Biochemist: This site mixes greasy side chains with charged ones and exposed backbone, so a binder has to cover nonpolar surface without stranding polar groups. The target is a bacterial PD(D/E)XK endonuclease domain-containing protein, and the binder is a nanobody.

The target sequence is MIERANAFNTGIASEYLVLHKLYRLGLEAHLSQGNKKSIDIRVVLNDQKTLSIDVKSVRGYSSLIVNNVIARDNHFIVFVVYNNKFDEVGVIPEIFIVPSQDVVTLLTDFSGQKRIMKGKILDYKDKWEILRG

The starting nanobody is EVQLVESGGGLVQPGGSLRLSCAASGFTFIHYSMSWVRQAPGKGLEWVATISNLGILKDYVDSVKGRFTISRDNAKKSLYLQMNSLRAEDTAVYYCAKVSFDENIAWFDYRGQGTLVTVSS

Here is the predicted structure of the unmutated complex.
């Protein structure tokens, strides 16, 4: 049960980290309320345009399990990678901002489990400008 | 409204080069993948190349790989196609297309007049 609690803490911490960064960048954003499974954060750009973000995180591995990603306009996957330093609260994880259509292209299938390798997304590191428009 | 304006076509000899441009307006350019498609006389549309939002991912139809290079300038909201080693079979009207995705289905929105490329001796 400690492992399940750690997975929840990593996910929650990562969502709040992304939300924190969005506000520091001057973007209005909200955590999703309700049970929309593939949307963690909505970014409100103006009265007529909203972006959606799904946050995927890992404590230390170079790949992330990516389930149920659908390529869709204005939808992004934000990857948060802690490089085995999640418990070091002063260490900033690596953050990658990837359009959902690019994620679908970059997936690797390992025995029916879809993963994204960190090496495939290195060029997306800190690309926050894609969210501003 | 979405506007796409193609330019840079013309008449060239086989083995020559051309650079096509597309000026985009009416949508947030960086939020979309962009493509070039072409239509040879009397034929259907053929996908040529696609470039992702940031220019990180590029893909090409096999017949143009190594000869054509797609690029984009997000600050100028412009899409480009550098065409080298042109062949007669590259003769077509070339269209710039905005790529939209809905539930993994890609839709190509091409609405410009296109630019004619003719490769002839």
């Amino acid at each position: 049960m400690i492992e399940r609690a750690n997975a929840f803490n990593t996910g929650i911490a990562s969502e709040y980290l992304v939300l924190h960064k969005l506000y520091r960048l001057g973007l209005e954003a909200h955590l999703s309320q309700g049970n929309k499974k593939s949307i963690d954060i909505r970014v409100v750009l103006n009265d007529q345009k909203t972006l959606s973000i799904d946050v995927k995180s890992v404590r230390g591995y170079s790949s992330l399990i990516v389930n149920n990603v659908i390529a869709r306009d204005n939808h992004f996957i934000v990857f948060v990678v802690y490089n085995n330093k999640f418990d070091e609260v002063g260490v900033i994880p690596e953050i990658f901002i990837v359009p959902s259509q690019d994620v679908v292209t970059l997936l690797t299938d390992f025995s029916g489990q879809k993963r994204i390798m960190k090496g495939k997304i290195l060029d997306y590191k800190d690309k926050w400008e894609i969210l501003r428009g | 409204e979405v506007q796409l304006v193609e330019s840079g076509g013309g008449l060239v000899q086989p083995g020559g080069s051309l650079r096509l441009s597309c000026a985009a307006s009416g949508f947030t350019f960086i939020h979309y993948s962009m493509s070039w498609v072409r239509q040879a006389p009397g034929k259907g549309l053929e996908w040529v190349a696609t470039i992702s939002n940031l220019g990180i991912l590029k893909d090409y139809v096999d017949s143009v790989k190594g000869r054509f290079t797609i690029s984009r300038d997000n600050a100028k909201k412009s899409l480009y196609l550098q065409m080298n080693s042109l062949r007669a079979e590259d003769t077509a009207v070339y269209y710039c297309a905005k790529v939209s995705f809905d539930e993994n289905i890609a839709w190509f929105d091409y609405r410009g007049q296109g630019t004619l490329v003719t490769v002839s001796s």

Structural biologist: The structures and binding changes are all computed, with no measurement to confirm them. Numbering runs sequentially along each chain, without an antibody scheme. Each mutant is built on the best design so far and compared with it.

Biochemist: Are F101I and D102A together, in the binder's CDR3, favourable or unfavourable for binding?

Structural biologist: Favourable, by prediction, so both carry forward. Like the phenylalanine, I101 rests against target A71, R72 and Q101, with its backbone hydrogen-bonded to D73. Binder residue 102 grazes target A71 before and also R72 afterwards, while binder S52 loses its hydrogen bond to the target's own D102. These contacts don't explain the gain, and neither swap can take sole credit.

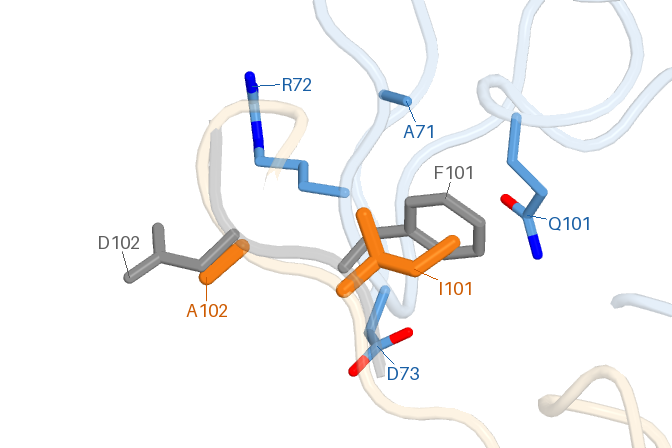
F101I and D102A beside target A71, R72, D73 and Q101, with old side chains gray, new ones orange and target residues blue. These views use one predicted model apiece and draw its polar contacts as dashes; only those that persist from model to model count as bonds in the text.

Biochemist: Does the mutant with S33F and I101T outperform the best design so far?

Structural biologist: No, it is predicted to underperform badly. In CDR1, S33 only brushes target Q101, which binder I101 also contacts. The mutant has no reliable docked position. A bulky ring might crowd that spot, or threonine might offer too little nonpolar surface.

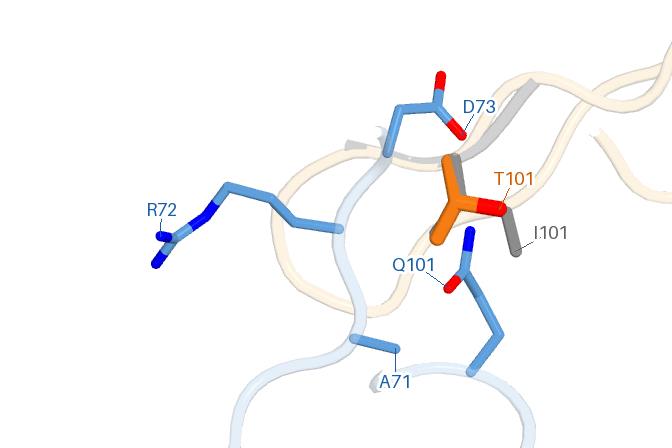
I101T with target A71, R72, D73 and Q101.

Biochemist: How would binding shift if CDR2 took on N53M?

Structural biologist: It is expected to strengthen, and the swap is kept. N53 lies against target P99 and I130 and hydrogen-bonds to Q101. Methionine gives up that bond but retains those neighbours and reaches target F76. A flexible, nonpolar chain seems to suit this largely hydrophobic patch better than a short amide.

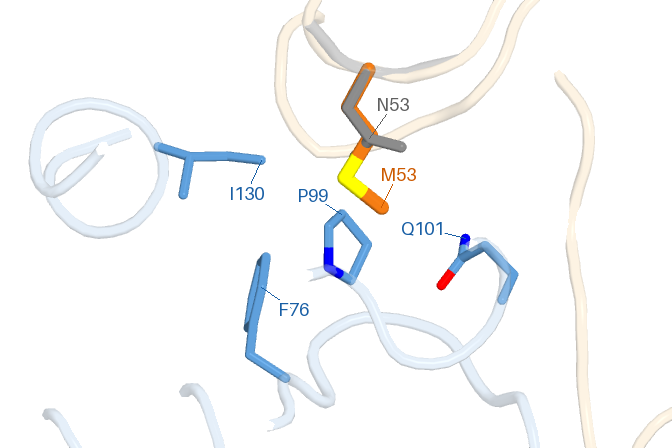
N53M with target F76, P99, Q101 and I130.

Biochemist: What's the binding verdict on H31D, in CDR1?

Structural biologist: Unfavourable, with far weaker predicted binding. H31 contacts target K49 and L51 and hydrogen-bonds to K49 and the backbone of I130. Aspartate might look a natural partner for lysine, but the mutant cannot be placed with confidence. Perhaps stripping water from a carboxylate beside L51 costs more than a salt bridge could repay.

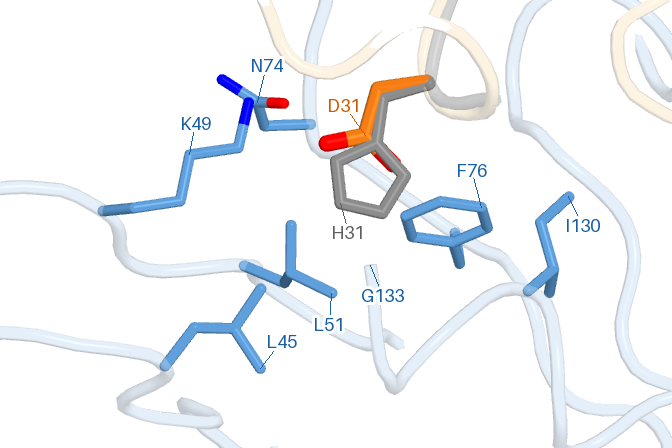
H31D laid onto the earlier design's pose, near target K49, L51, F76 and I130.

Biochemist: Do L57P and E103I weaken the interaction?

Structural biologist: Yes, the modelled interaction weakens greatly. In CDR2, L57 covers target D102, T105 and L106 on a helix, whereas proline reaches only D102. In CDR3, E103 shares a backbone hydrogen bond with target A71, while isoleucine merely skims I70, A71 and R72. Either loss could matter, and proline may also distort its loop.

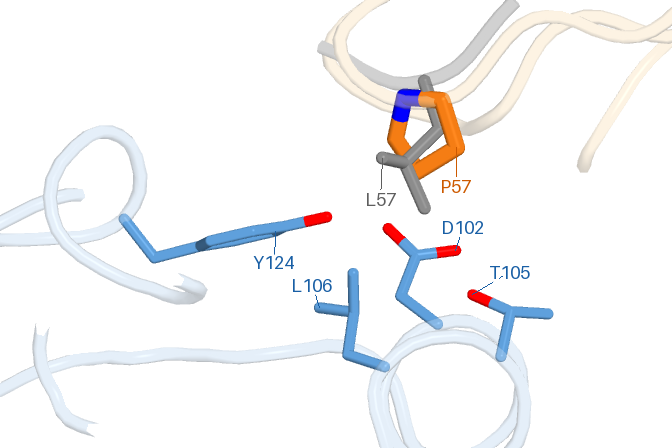
L57P with target D102, T105, L106 and Y124.

Biochemist: Does M53W hurt binding?

Structural biologist: Yes, severely in the prediction. M53 fits among target F76, P99, Q101 and I130, and with tryptophan no dependable arrangement emerges. I infer that the rigid indole is too large, so hydrophobicity alone is insufficient here.

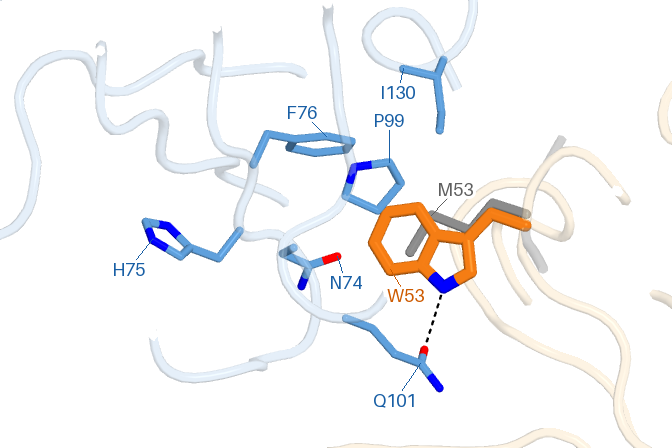
M53W with target F76, P99, Q101 and I130.

Biochemist: Is I101E favourable or unfavourable?

Structural biologist: Strongly unfavourable, as computed. Isoleucine lies across target A71, R72 and Q101, while the glutamate mutant's placement is uncertain. Although R72 is positive, the backbone bonds at this position would hold the new acid near target D73, so repulsion and lost nonpolar contact are plausible causes.

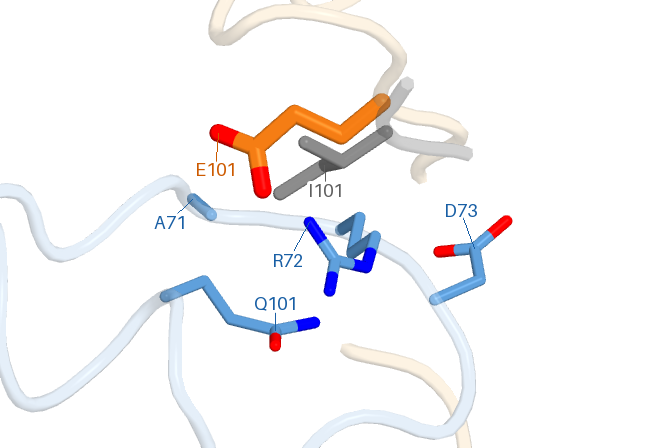
I101E laid onto the earlier design's pose, near target A71, R72, D73 and Q101.

Biochemist: Is it fair to say that T28I with I101F beats the best design so far?

Structural biologist: No, predicted performance is on par, and neither is adopted. In CDR1, T28 meets target G133, and isoleucine adds K49. F101 reproduces the contacts of I101, including the backbone bonds to target D73. The swaps could each be neutral or could cancel.

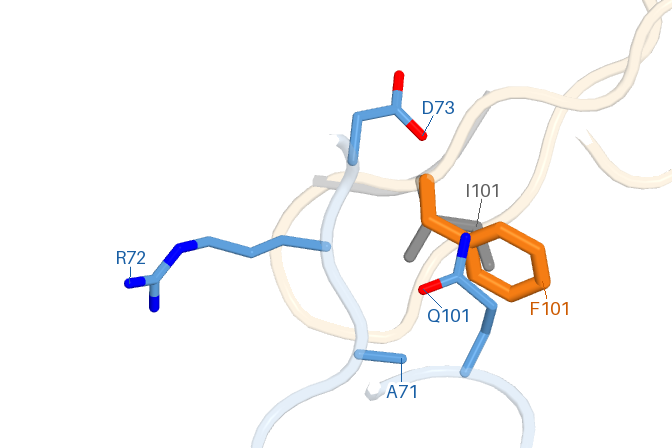
I101F with target A71, R72, D73 and Q101.

Biochemist: How would binding shift with T28I alone?

Structural biologist: It isn't expected to shift, so T28 stays. Isoleucine again adds target K49 to G133, and binder L54 picks up target Y124, without evident benefit. Set beside the previous mutant, this suggests that phenylalanine and isoleucine are about equivalent at binder position 101 in this background.

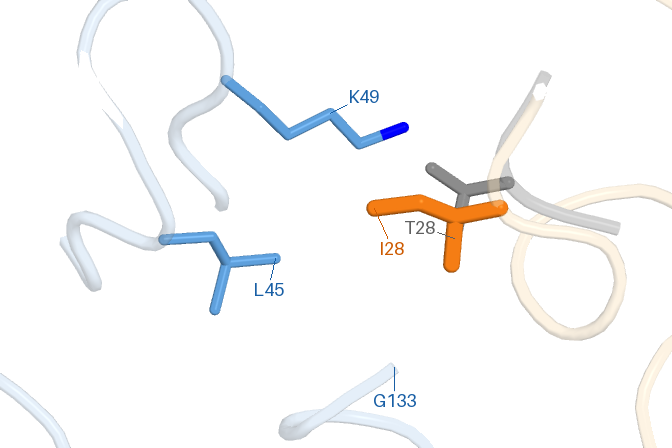
T28I with target L45, K49 and G133.

Biochemist: What's the verdict on T28F with H31L?

Structural biologist: Favourable, with stronger predicted binding, and both carry forward. F28 extends beyond target G133 to L45 and K49. L31 gives up histidine's hydrogen bonds and nestles against target L51, F76 and G133. Binder Y32 now hydrogen-bonds to target K49, and binder L54 gains target Y124. CDR1 appears to cover the hydrophobic strand residues better while still giving the lysine a polar partner, though the swaps' shares are unresolved.

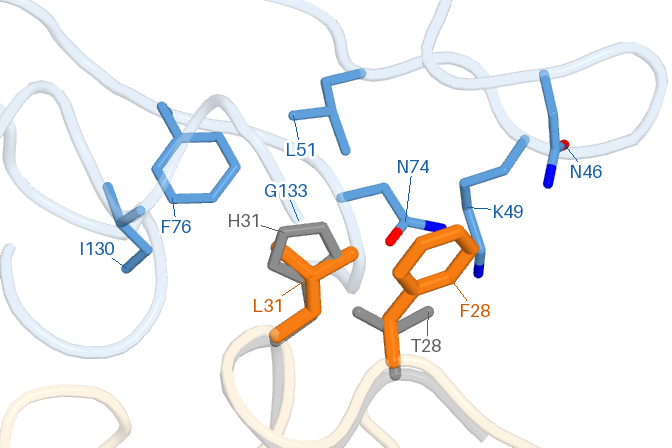
H31L and T28F with target K49, L51, F76, I130 and G133.

Biochemist: Do Y32F and L54A weaken the interaction?

Structural biologist: Yes, the computed loss is large. Phenylalanine lacks the hydroxyl with which Y32, lying against target D73, presumably bonds to K49. Alanine removes most of the CDR2 leucine that contacts target Y124, K127 and I130. Either could be costly, but there is no trustworthy bound structure to inspect.

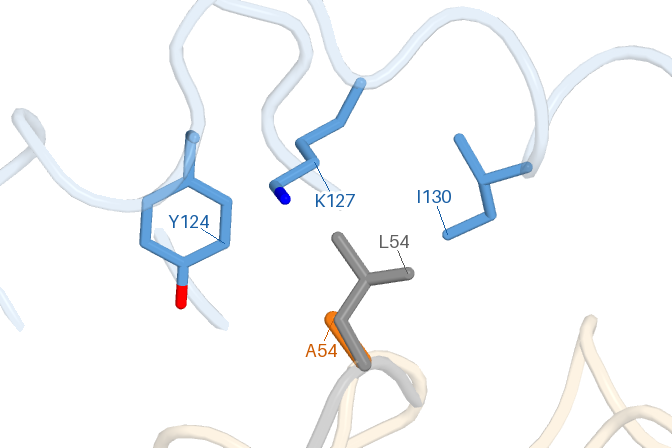
L54A laid onto the earlier design's pose, near target Y124, K127 and I130.

Biochemist: Does F28T with I101F hurt binding?

Structural biologist: Yes, it is predicted to hurt. Threonine keeps target G133 but loses L45 and K49. Binder L31 also parts from target G133, and binder L54 from target Y124. Since F101 preserves isoleucine's contacts and looks neutral in the earlier comparison, I suspect the missing ring at 28, although this pair doesn't isolate it.

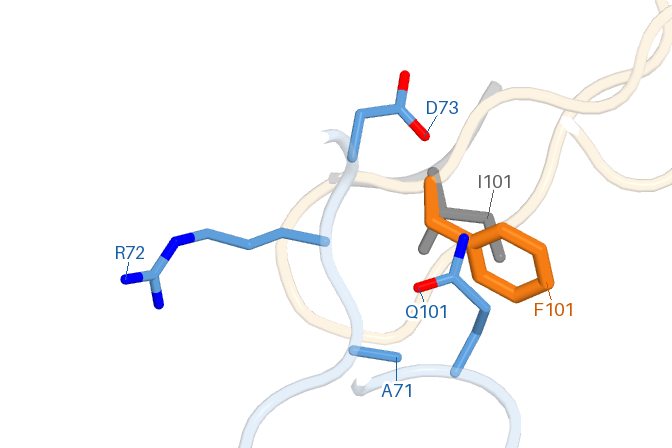
I101F beside target A71, R72, D73 and Q101.

Biochemist: Is M53G with I101F favourable or unfavourable?

Structural biologist: Unfavourable, by prediction. Glycine makes no lasting contact where methionine meets target F76, P99, Q101 and I130, and binder L57 slips off target T105. F101 again matches isoleucine's contacts. Leaving the hydrophobic patch uncovered is the likelier cause, though the swaps come together.

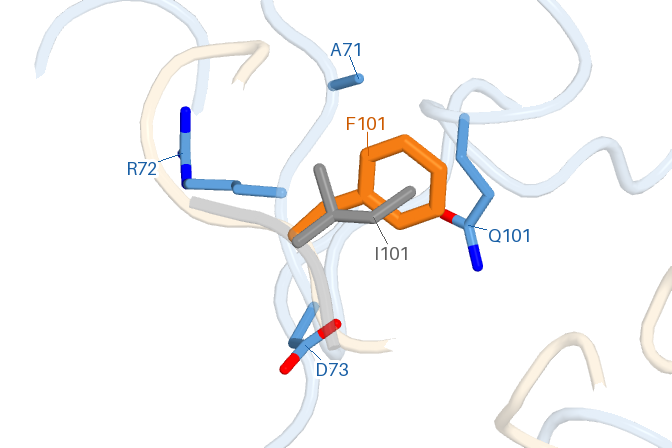
I101F near target A71, R72, D73 and Q101.

Biochemist: Does the mutant with L54A and L57H outperform the best design so far?

Structural biologist: No, its predicted binding falls far short. L54 leans on target Y124, K127 and I130, and L57 on target D102, T105 and L106. With one shortened and the other made polar, no convincing complex forms. Both leucines probably support CDR2, though their separate contributions remain unknown.

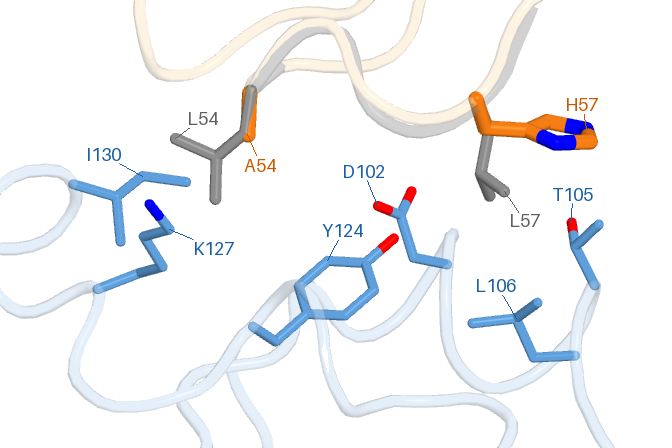
L57H and L54A laid onto the earlier design's pose, near target D102, T105, L106, Y124, K127 and I130.

Biochemist: How would binding shift if the binder took on A102F?

Structural biologist: No real shift is predicted, so alanine stays. A102 only grazes target A71 and R72, and phenylalanine just brushes A71. The side chain probably points mostly away from the target, where extra bulk buys little.

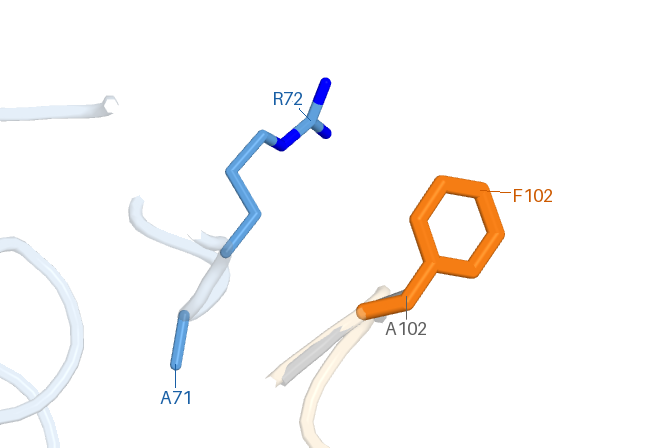
A102F with target A71 and R72.

Biochemist: What's the binding verdict on L54F?

Structural biologist: Unfavourable, with weaker modelled binding. The ring keeps leucine's contacts with target Y124, K127 and I130 and adds P99. However, binder M53 loses target F76, and binder L31 loses target G133. The larger residue seems to gain its contact by unsettling others.

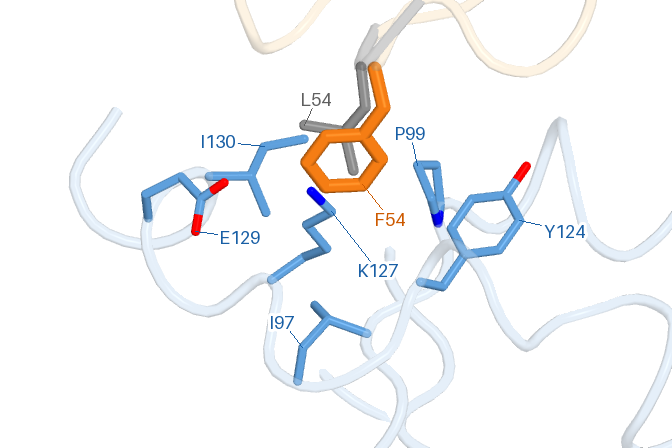
L54F with target P99, Y124, K127 and I130.

Biochemist: Does I101L weaken the interaction?

Structural biologist: Yes, it is predicted to. Leucine retains target R72 and Q101 and the backbone bonds to D73, but loses A71. The backbone bond from binder E103 to A71 goes too. These side chains are isomers, so shape is the likely explanation: moving the branch outward may change how CDR3 settles.

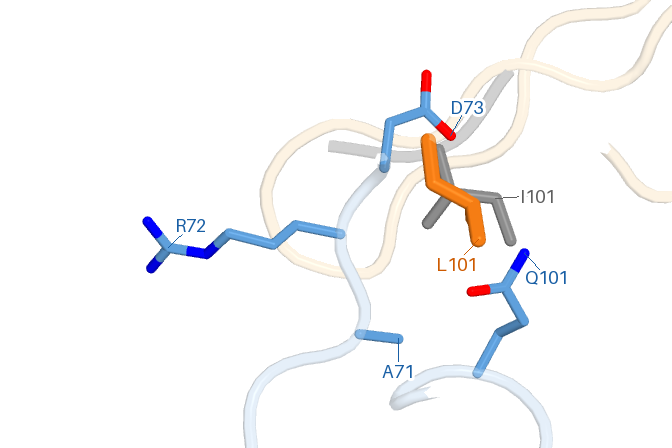
I101L with target A71, R72, D73 and Q101.

Biochemist: Which design comes out best overall?

Structural biologist: The one carrying T28F, H31L, N53M, F101I and D102A. It is predicted to bind far better than the start, with moderate confidence in the modelled interface.

Its sequence is EVQLVESGGGLVQPGGSLRLSCAASGFFFILYSMSWVRQAPGKGLEWVATISMLGILKDYVDSVKGRFTISRDNAKKSLYLQMNSLRAEDTAVYYCAKVSIAENIAWFDYRGQGTLVTVSS

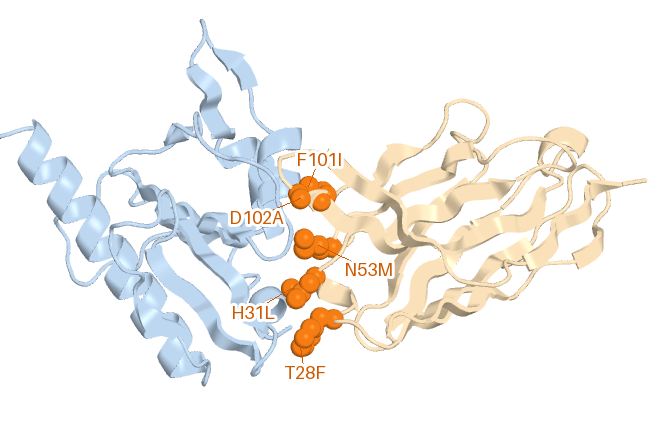
The whole final complex, with the target pale blue, the binder pale orange and side chains that differ from the start as orange spheres.

Biochemist: So what does this target want from a binder?

Structural biologist: The predictions favour well-fitted nonpolar side chains, supported by hydrogen bonds. In CDR1, that means F28 and L31 together over target L45, L51 and F76, with Y32 partnering target K49. In CDR2, they favour flexible methionine at 53 against target F76, P99 and I130, with leucines at 54 and 57 against the nearby helices. In CDR3, they favour backbone bonds to target A71 and D73, with isoleucine at 101, where phenylalanine also seems acceptable. Binder position 102 tolerates alanine or phenylalanine.

They argue against acids at binder positions 31 and 101, even near positive target residues, and against tryptophan at 53, phenylalanine at 54 and leucine at 101. On the less direct evidence of paired swaps, they also discourage shrinking 28, 53 or 54, or putting proline or histidine at 57.